# Reshaping a nanobody against a BrnT family toxin

A tyrosine near the start of the target chain stood out in the modelled binding site, with much of one nanobody loop gathered around its ring. The target was a BrnT family toxin from Erwiniaceae. All structures and binding changes described here came from computer predictions, with nothing measured at the bench.

Target sequence: MPLLYLHHGYTYEWDSKKAQHNLDKHKISFELACEVFDDPNILSTRDLSEIYGEERWQHLGEIKGCVVLLVVSTDRNDNIRIISARKALPKEIGRYRQW

Starting nanobody: QVQLVESGGGLAQAGGSLRLSCAASGRTISRYAMAWFRQPPGKEREFVAAGSWDGTSTYYADSVKGRFTISRDNAKNTVYLQMNSLKPEDTAVYYCAAKMGLRVYNEENYWYWGQGTQVTVSS

Backbone model:
């Protein structure tokens, strides 16, 4: 059963075990990851991999005014499901800032 | 998910007006930028207009500036495109689209799309 998290009027969800794994591996909580959606300069691109059997999106967004994250999400009914989150790589930061 | 449904298309004479509506469901559009794109016959889909989530910023393609107006009614979860001074060149299928953020011009960044509504402008 997914954990539900209300943030700025939208419901986010995630698997608690995947969130803990992501925190252990990348040091990014999924609560923090939701803040990328507050960034007016968020860059969202469709993940073209059809292996997952669902449409996934990659979001590059700046949080706390200083760190760019890459967050992967998908839709679950009316919820935004967080799949993974990590700090953006230098090439990804370049894409985020190039617009 | 956000479902988007366009309406209000049809036939107009050059110099006339049409108002398109885009009704959203599934989520409120209160934090989404909303846009209109169009695909003229035999051409690629192109940007027409967008509005920020709070309605304070609007963006228009040069070809429609001064003639088209985008607006939103968050209470009705609906976005509009008022099209005035129509030209035959405005003939296209018009699509409503939604995303978060203010990078409004590139269609590949839009998360949700409507099915489109045909607008035909005769001379």
């Amino acid at each position: 059963m997914p954990l539900l998290y209300l943030h700025h009027g939208y419901t986010y969800e995630w698997d608690s075990k995947k969130a803990q794994h992501n925190l252990d591996k990348h040091k990014i909580s999924f609560e923090l990851a939701c803040e990328v959606f507050d960034d007016p300069n968020i860059l969202s691109t469709r993940d073209l991999s059809e292996i997952y059997g669902e449409e996934r999106w990659q979001h590059l967004g700046e949080i706390k005014g200083c760190v760019v994250l890459l967050v992967v999400s998908t839709d679950r009914n009316d919820n935004i499901r967080i799949i993974s989150a990590r700090k953006a790589l230098p090439k990804e930061i370049g894409r985020y800032r190039q617009w | 998910q956000v479902q988007l449904v366009e309406s209000g298309g049809g036939l107009a004479q050059a110099g006339g007006s049409l108002r398109l509506s885009c009704a959203a469901s599934g989520r409120t559009i209160s934090r989404y930028a909303m846009a209109w794109f169009r695909q003229p016959p035999g051409k690629e889909r192109e940007f027409v207009a967008a509005g920020s989530w709070d309605g304070t910023s609007t963006y228009y393609a040069d070809s429609v500036k001064g003639r088209f107006t985008i607006s939103r009614d968050n209470a009705k979860n609906t976005v509009y495109l008022q099209m005035n001074s129509l030209k035959p060149e405005d003939t296209a299928v018009y699509y409503c689209a939604a995303k978060m953020g203010l990078r409004v011009y590139n269609e590949e960044n839009y998360w949700y799309w409507g099915q489109g509504t045909q607008v035909t402008v005769s001379s």

Residues are numbered sequentially along each chain, without an antibody numbering scheme. The binder's CDR1 loop surrounded that tyrosine, target Tyr10, while CDR3 spread across target Phe37, the loop around Pro40 and strands bearing Trp57 and Asp75. Each candidate was built from and compared with the current lead, initially the starting nanobody. Headings name binder residues.

## Lysine in place of Tyr32, glutamate in place of Leu102, aspartate in place of Asn109

In CDR1, Tyr32 rested against target Tyr10. In CDR3, Leu102 contacted target Pro40 and shared a backbone hydrogen bond with it, while Asn109 bonded to the backbone of target Ser44.

Predicted binding was far weaker, and the complex had no reliable arrangement. Three new charges may have been hard to accommodate, but no single swap could be blamed.

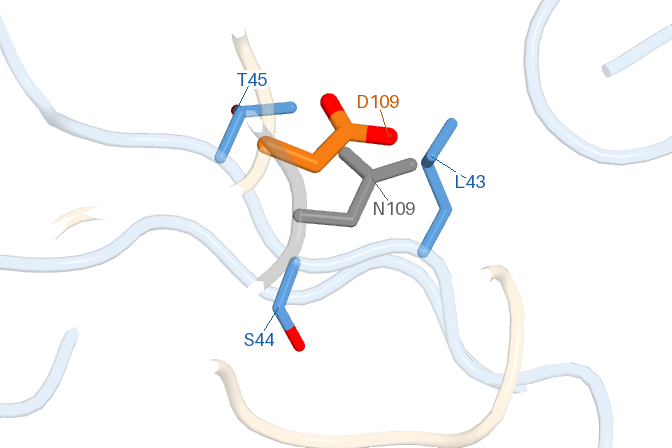
Aspartate in place of Asn109 near target Leu43, Ser44 and Thr45, with the old side chain gray, the new one orange and target residues blue. The close-ups each come from a single predicted structure, whose polar contacts are dashed; the text follows the consensus of the predictions, so the two can differ.

## Tyrosine in place of Trp53, phenylalanine in place of Leu102

Trp53, in CDR2, had no consistent target contact, whereas Leu102 sat against target Pro40.

The pair was expected to reduce affinity sharply, and the binder's placement became uncertain. A rigid ring may have fitted poorly beside the proline, although the CDR2 swap could also have contributed.

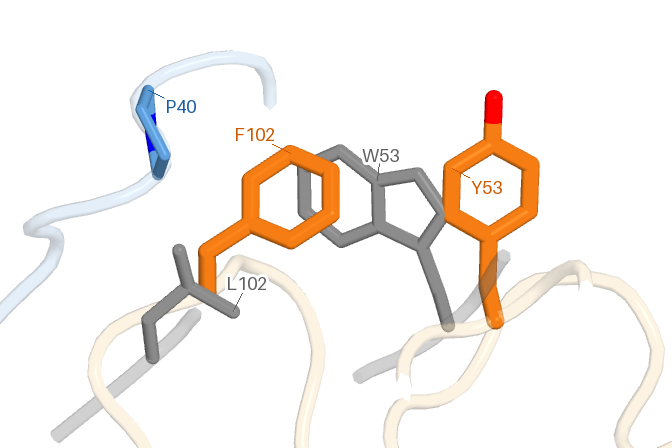
Phenylalanine in place of Leu102 and tyrosine in place of Trp53, with target Pro40.

## Phenylalanine in place of Leu102, valine in place of Asn109, arginine in place of Tyr110

Within CDR3, Leu102 met target Pro40, Asn109 bonded to target Ser44, and Tyr110 only grazed target Trp57.

Computed binding fell steeply, leaving no dependable model of the contacts. Phenylalanine at 102 was again under suspicion, though again it had company.

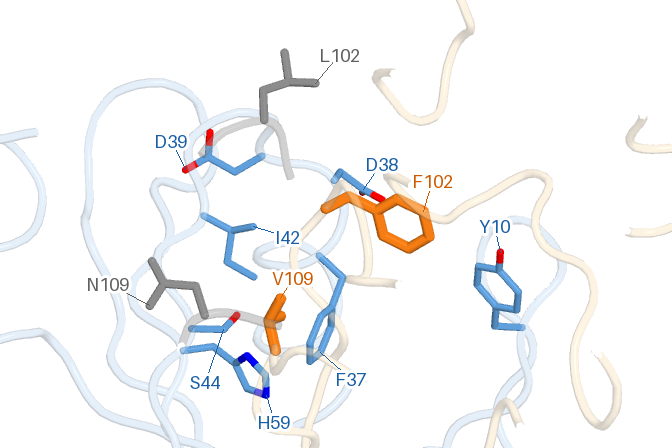
Phenylalanine in place of Leu102 and valine in place of Asn109, laid onto the lead's pose, with target residues including Phe37, Ile42 and Ser44.

## Leucine in place of Lys99, lysine in place of Leu102, alanine in place of Asn109

Lys99 of CDR3 brushed target Ile42, while Leu102 and Asn109 held their hydrogen bonds to target Pro40 and Ser44.

These swaps were predicted to be very harmful. With the binding geometry unresolved, their effects could not be separated, and the starting nanobody remained the current lead.

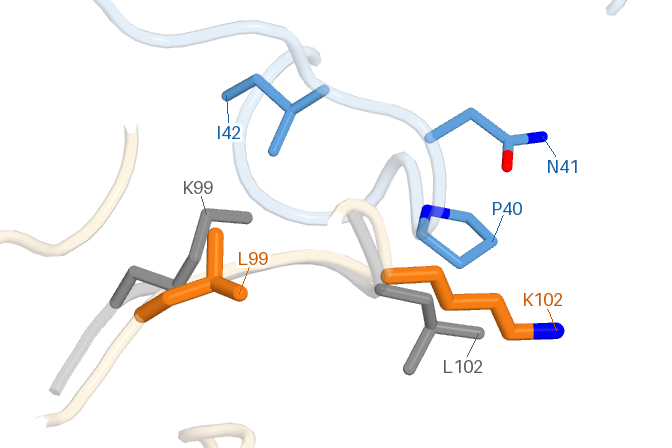
Lysine in place of Leu102 and leucine in place of Lys99, beside target Pro40, Asn41 and Ile42.

## Leucine in place of Tyr32

The only target partner of this CDR1 tyrosine was Tyr10.

The swap was predicted to diminish binding greatly, and no convincing complex emerged. Leucine is hydrophobic but lacks a flat aromatic face, so ring-to-ring contact probably mattered. The same loss could have hurt the earlier candidate with lysine here.

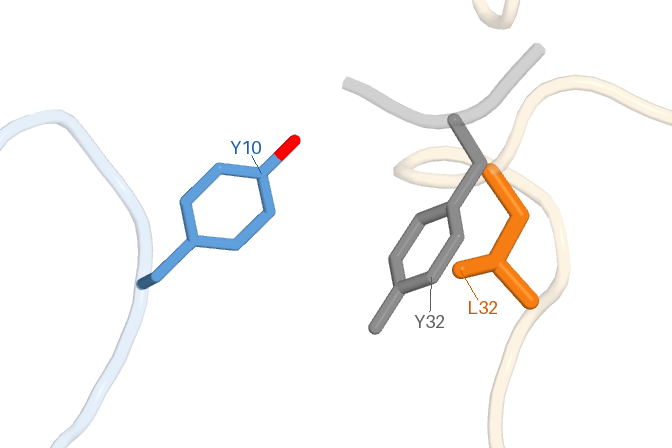
Leucine in place of Tyr32, next to target Tyr10.

## Arginine in place of Tyr112

Tyr112, late in CDR3, lay against target Asp75 and hydrogen-bonded to it.

Predicted binding was much weaker, with no trustworthy docking position. Arginine can pair with aspartate, but binder Arg27 already formed a salt bridge with this one. The tyrosine's ring and well-placed hydroxyl were probably worth more than a second positive charge.

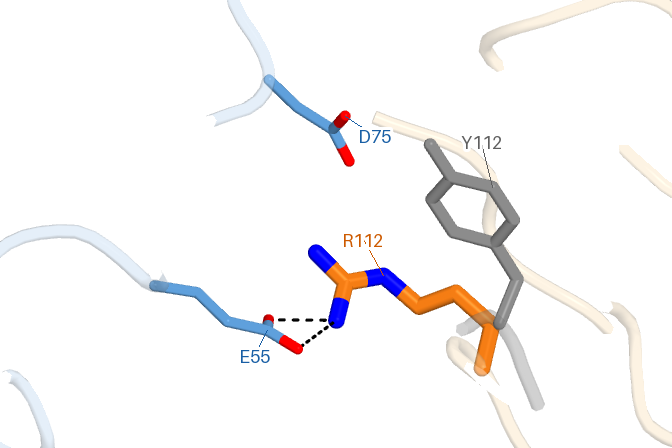
Arginine in place of Tyr112, with target Glu55 and Asp75.

## Tryptophan in place of Arg103

Arg103 of CDR3 ran alongside target Leu43, Tyr96 and Trp99 and hydrogen-bonded to the backbones of target Asn41 and Tyr96.

Computed binding dropped heavily, and the complex was poorly defined. Arginine combines a flexible, greasy stem with a tip that can donate several hydrogen bonds. A stiff indole probably could not do both jobs, even among hydrophobic neighbours.

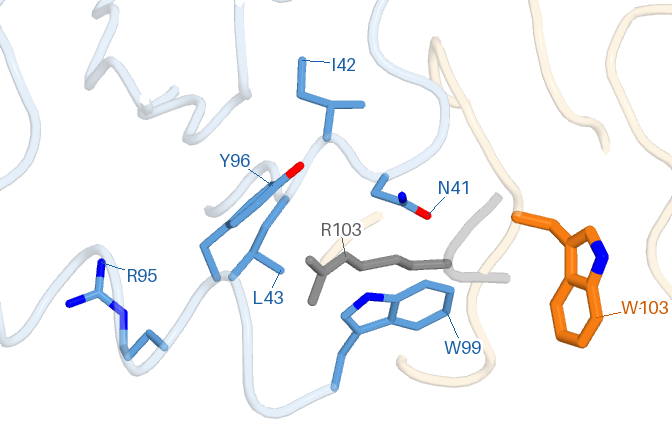
Tryptophan in place of Arg103, laid onto the lead's pose, among target Asn41, Leu43, Tyr96 and Trp99.

## Histidine in place of Arg31, phenylalanine in place of Arg103, serine in place of Tyr112

Arg31 of CDR1 contacted target His8 and Tyr10, hydrogen-bonded to Tyr10 and Phe37, and formed a salt bridge with Asp38. Binder Arg103 bonded to the target backbone, and Tyr112 to target Asp75.

The combination was expected to reduce affinity severely, and the binder found no clear seat. Disturbing three polar anchors at once was a plausible cause.

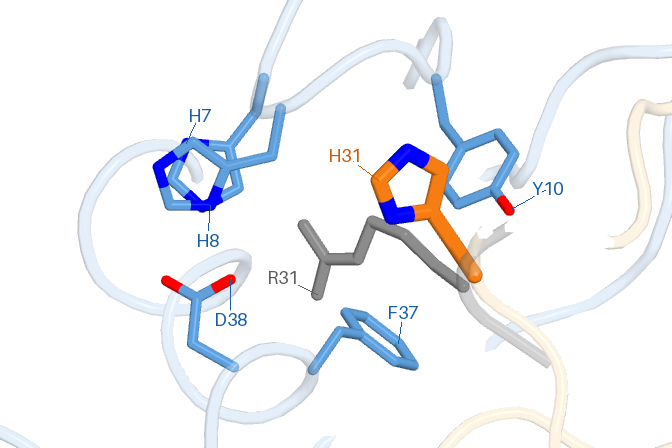
Histidine in place of Arg31, laid onto the lead's pose, near target His8, Tyr10, Phe37 and Asp38.

## Leucine in place of Met100, glutamate in place of Asn109, arginine in place of Trp111

In CDR3, Met100 touched target Tyr10 and Phe37, and Asn109 bonded to the backbone of target Ser44. Trp111 covered target Phe37, Ser44, Trp57 and His59, also hydrogen-bonding to Ser44.

The candidate was predicted to boost binding and became the current lead, carrying all three swaps forward. Leu100 nestled against target Phe37 and Ile42, while Glu109 made only glancing contacts. Arg111 lay against target Trp57 and formed a salt bridge with Asp75. Elsewhere, binder Leu102 reached target Trp99, and binder Arg103 lost its bond to target Asn41. The new charge pair or leucine's fit may have helped, but neither was tested alone.

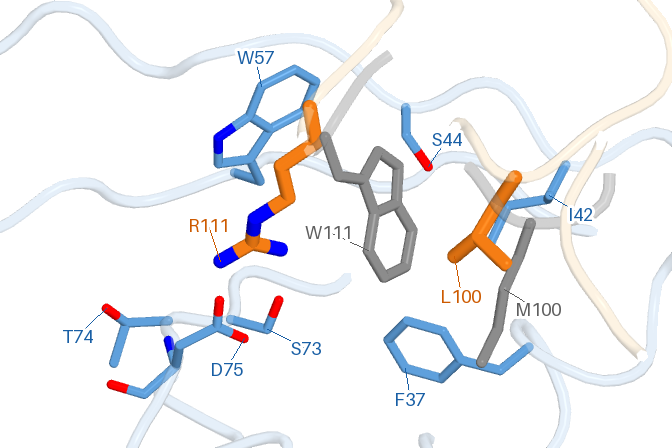
Arginine in place of Trp111 and leucine in place of Met100, with target residues including Phe37, Ile42, Trp57 and Asp75.

## Threonine in place of Ser57

This CDR2 serine made no lasting contact with the target.

The swap was predicted to be harmless, with no clear benefit, and was not kept. Threonine also stayed clear of the target, so its extra methyl group presumably had little to affect.

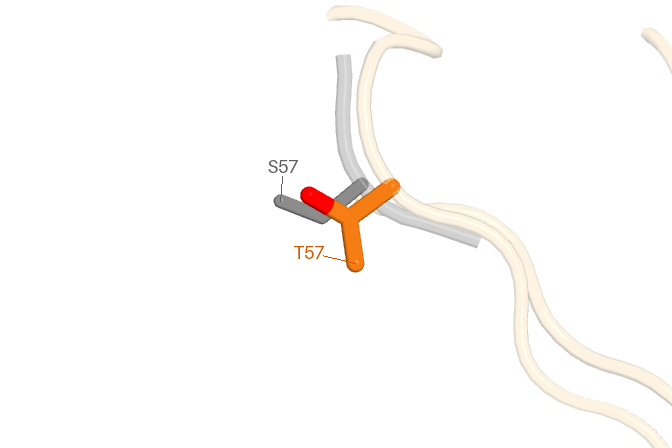
Threonine in place of Ser57, with no target residue close enough to draw.

## Tyrosine in place of Arg31

Arg31 now bonded to the backbones of target His8 and Phe37, alongside its contacts with target Tyr10 and its salt bridge to Asp38.

Predicted binding was far weaker. Tyr31 leaned against target Gly9 and Tyr10 but kept neither the salt bridge nor the hydrogen bonds. Among other shifts, binder Thr28 lost its bond to target Tyr10. An uncharged ring apparently could not replace a network organized around arginine's positive tip.

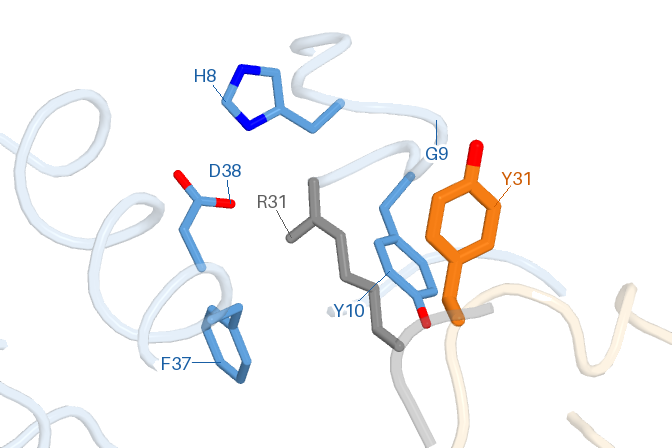
Tyrosine in place of Arg31, with target His8, Gly9, Tyr10, Phe37 and Asp38.

## Glutamate in place of Gly26, isoleucine in place of Arg103, leucine in place of Tyr112

Gly26 of CDR1 skimmed target Asp78. Arg103 now touched target Trp99 and bonded to the backbone of Gln98, while Tyr112 still engaged target Asp75.

This set was predicted to be strongly harmful and gave no credible binding mode. Neither isoleucine nor leucine has a side chain that can hydrogen-bond, and the glutamate may have been repelled by target Asp78. Any of these could have contributed.

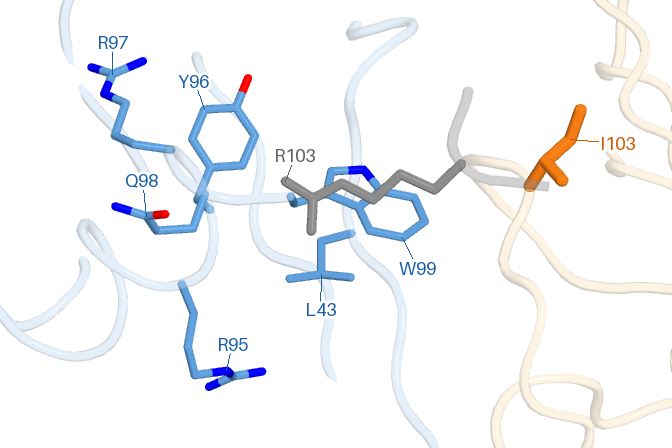
Isoleucine in place of Arg103, near target Leu43, Tyr96, Gln98 and Trp99.

## Aspartate in place of Glu109, glutamine in place of Arg111

Glu109 lightly touched target Leu43, Ser44 and Trp57. Arg111 lay against target Trp57 and paired with Asp75.

Computed binding went up, and both swaps entered the current lead. Asp109 remained peripheral, while Gln111 kept the Trp57 contact without the salt bridge, which therefore seemed dispensable. Binder Arg31 lost its bonds to target His8 and Phe37 but drew against Asp38, and binder Leu102 eased away from target Pro40. These contacts did not explain the gain. Aspartate at 109 had also appeared in the first candidate, a reminder that a combination says little about each member.

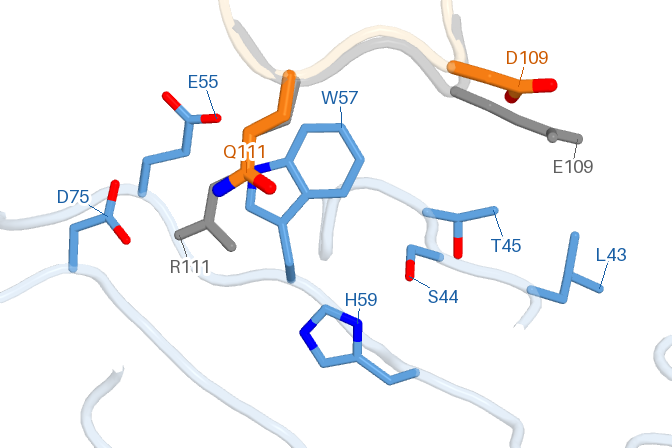
Glutamine in place of Arg111 and aspartate in place of Glu109, with target residues including Ser44, Trp57 and Asp75.

## Asparagine in place of Leu102

By this stage, Leu102 was resting against target Trp99.

The swap was expected to enhance affinity, and this candidate took over as the current lead. Asn102 restored the backbone-to-backbone hydrogen bond with target Pro40. Binder Arg103 regained its bond to target Asn41, and binder Trp53 picked up contacts with target Asp38 and Asp39. Because the bond at 102 used backbone atoms, the compact polar side chain probably helped indirectly, by letting CDR3 settle against the target loop.

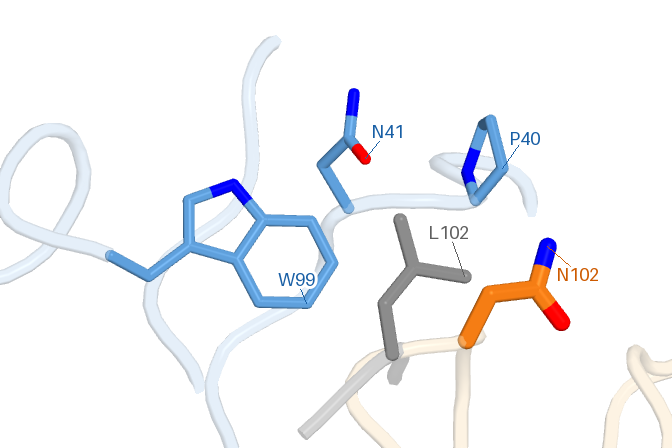
Asparagine in place of Leu102, with target Pro40, Asn41 and Trp99.

## Threonine in place of Ser30

Ser30 of CDR1 hydrogen-bonded to target Tyr10.

Predicted binding was essentially unchanged, so serine stayed. Thr30 only brushed Tyr10, suggesting that this hydrogen bond contributed little to an already well-surrounded ring.

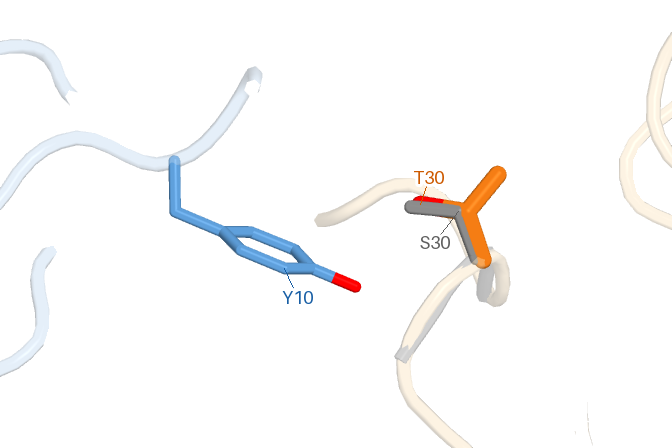
Threonine in place of Ser30, beside target Tyr10.

## Leucine in place of Arg31, tyrosine in place of Asn102, isoleucine in place of Tyr112

Arg31 engaged target Tyr10 and Asp38, Asn102 bonded to target Pro40, and Tyr112 bonded to target Asp75.

Computed binding plunged, and the model could not place the binder with confidence. Losing the polar interactions at 31 and 112 was a likely cause, consistent with the single swaps there, and a bulky ring at 102 may have added to it.

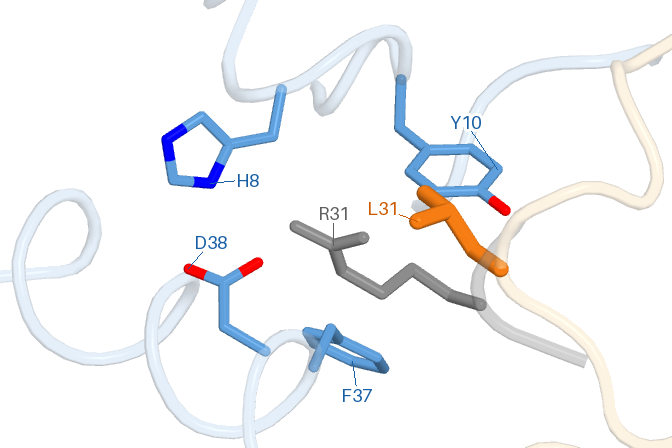
Leucine in place of Arg31, laid onto the lead's pose, with target His8, Tyr10, Phe37 and Asp38.

## Isoleucine in place of Trp53, valine in place of Gln111

Trp53 now spanned target Asp38, Asp39 and Pro40, and Gln111 lay against target Trp57.

The pair was predicted to diminish binding markedly. Ile53 reached only Pro40, while Val111 still touched Trp57. Binder Gln1 lost contact with target Asp75, and binder Arg103 gained contact with target Tyr96. Reduced coverage of the acidic loop seemed a likely cause, though valine could not be ruled out.

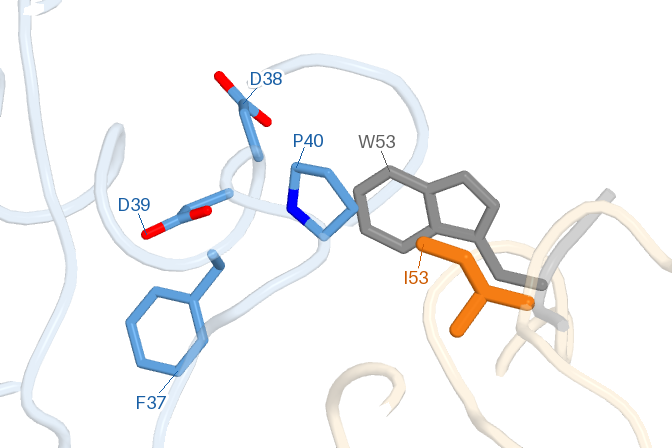
Isoleucine in place of Trp53, with target Phe37, Asp38, Asp39 and Pro40.

## What this target wants from a binder

The best design was the candidate that introduced Asn102, which also carried Leu100, Asp109 and Gln111. Its predicted binding was far stronger than the starting nanobody's, and its interface was modelled with confidence.

Final nanobody: QVQLVESGGGLAQAGGSLRLSCAASGRTISRYAMAWFRQPPGKEREFVAAGSWDGTSTYYADSVKGRFTISRDNAKNTVYLQMNSLKPEDTAVYYCAAKLGNRVYNEEDYQYWGQGTQVTVSS

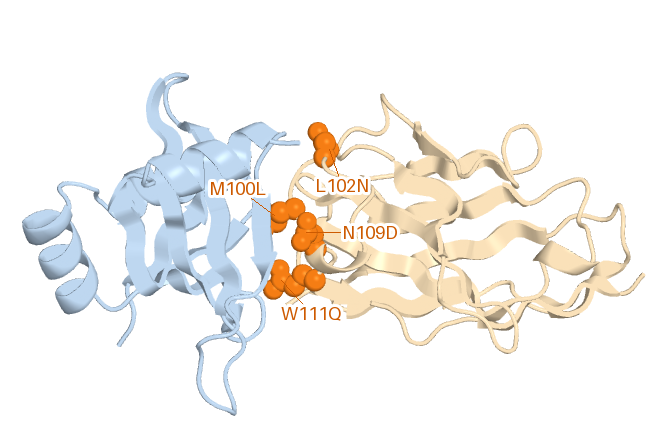
The final complex, with the target pale blue, the binder pale orange and side chains that differ from the start shown as orange spheres.

The predictions favored an aromatic ring at binder position 32 against target Tyr10, arginine at 31 for target Asp38, and tyrosine at 112 for target Asp75. They also favored arginine at 103, which bonded to the target backbone while lying along Leu43 and Trp99. Single swaps at each of these positions greatly weakened predicted binding. Binder Gln1, Arg27 and Thr28 made further hydrogen bonds, but were never varied.

Beside target Pro40, compact, polar asparagine was preferred to leucine at binder position 102. Leucine at 100 against target Phe37, aspartate at 109, and tryptophan at 53 and glutamine at 111 against the target's acidic loop and Trp57 had support only from combined swaps. Binder positions 30 and 57 tolerated threonine.

The predictions argued against trading the arginine anchors for rings, stripping the ring from 32, or giving up Tyr112 for a positive charge. Aromatic or charged residues at 102 also looked risky, although they were only tried alongside other swaps.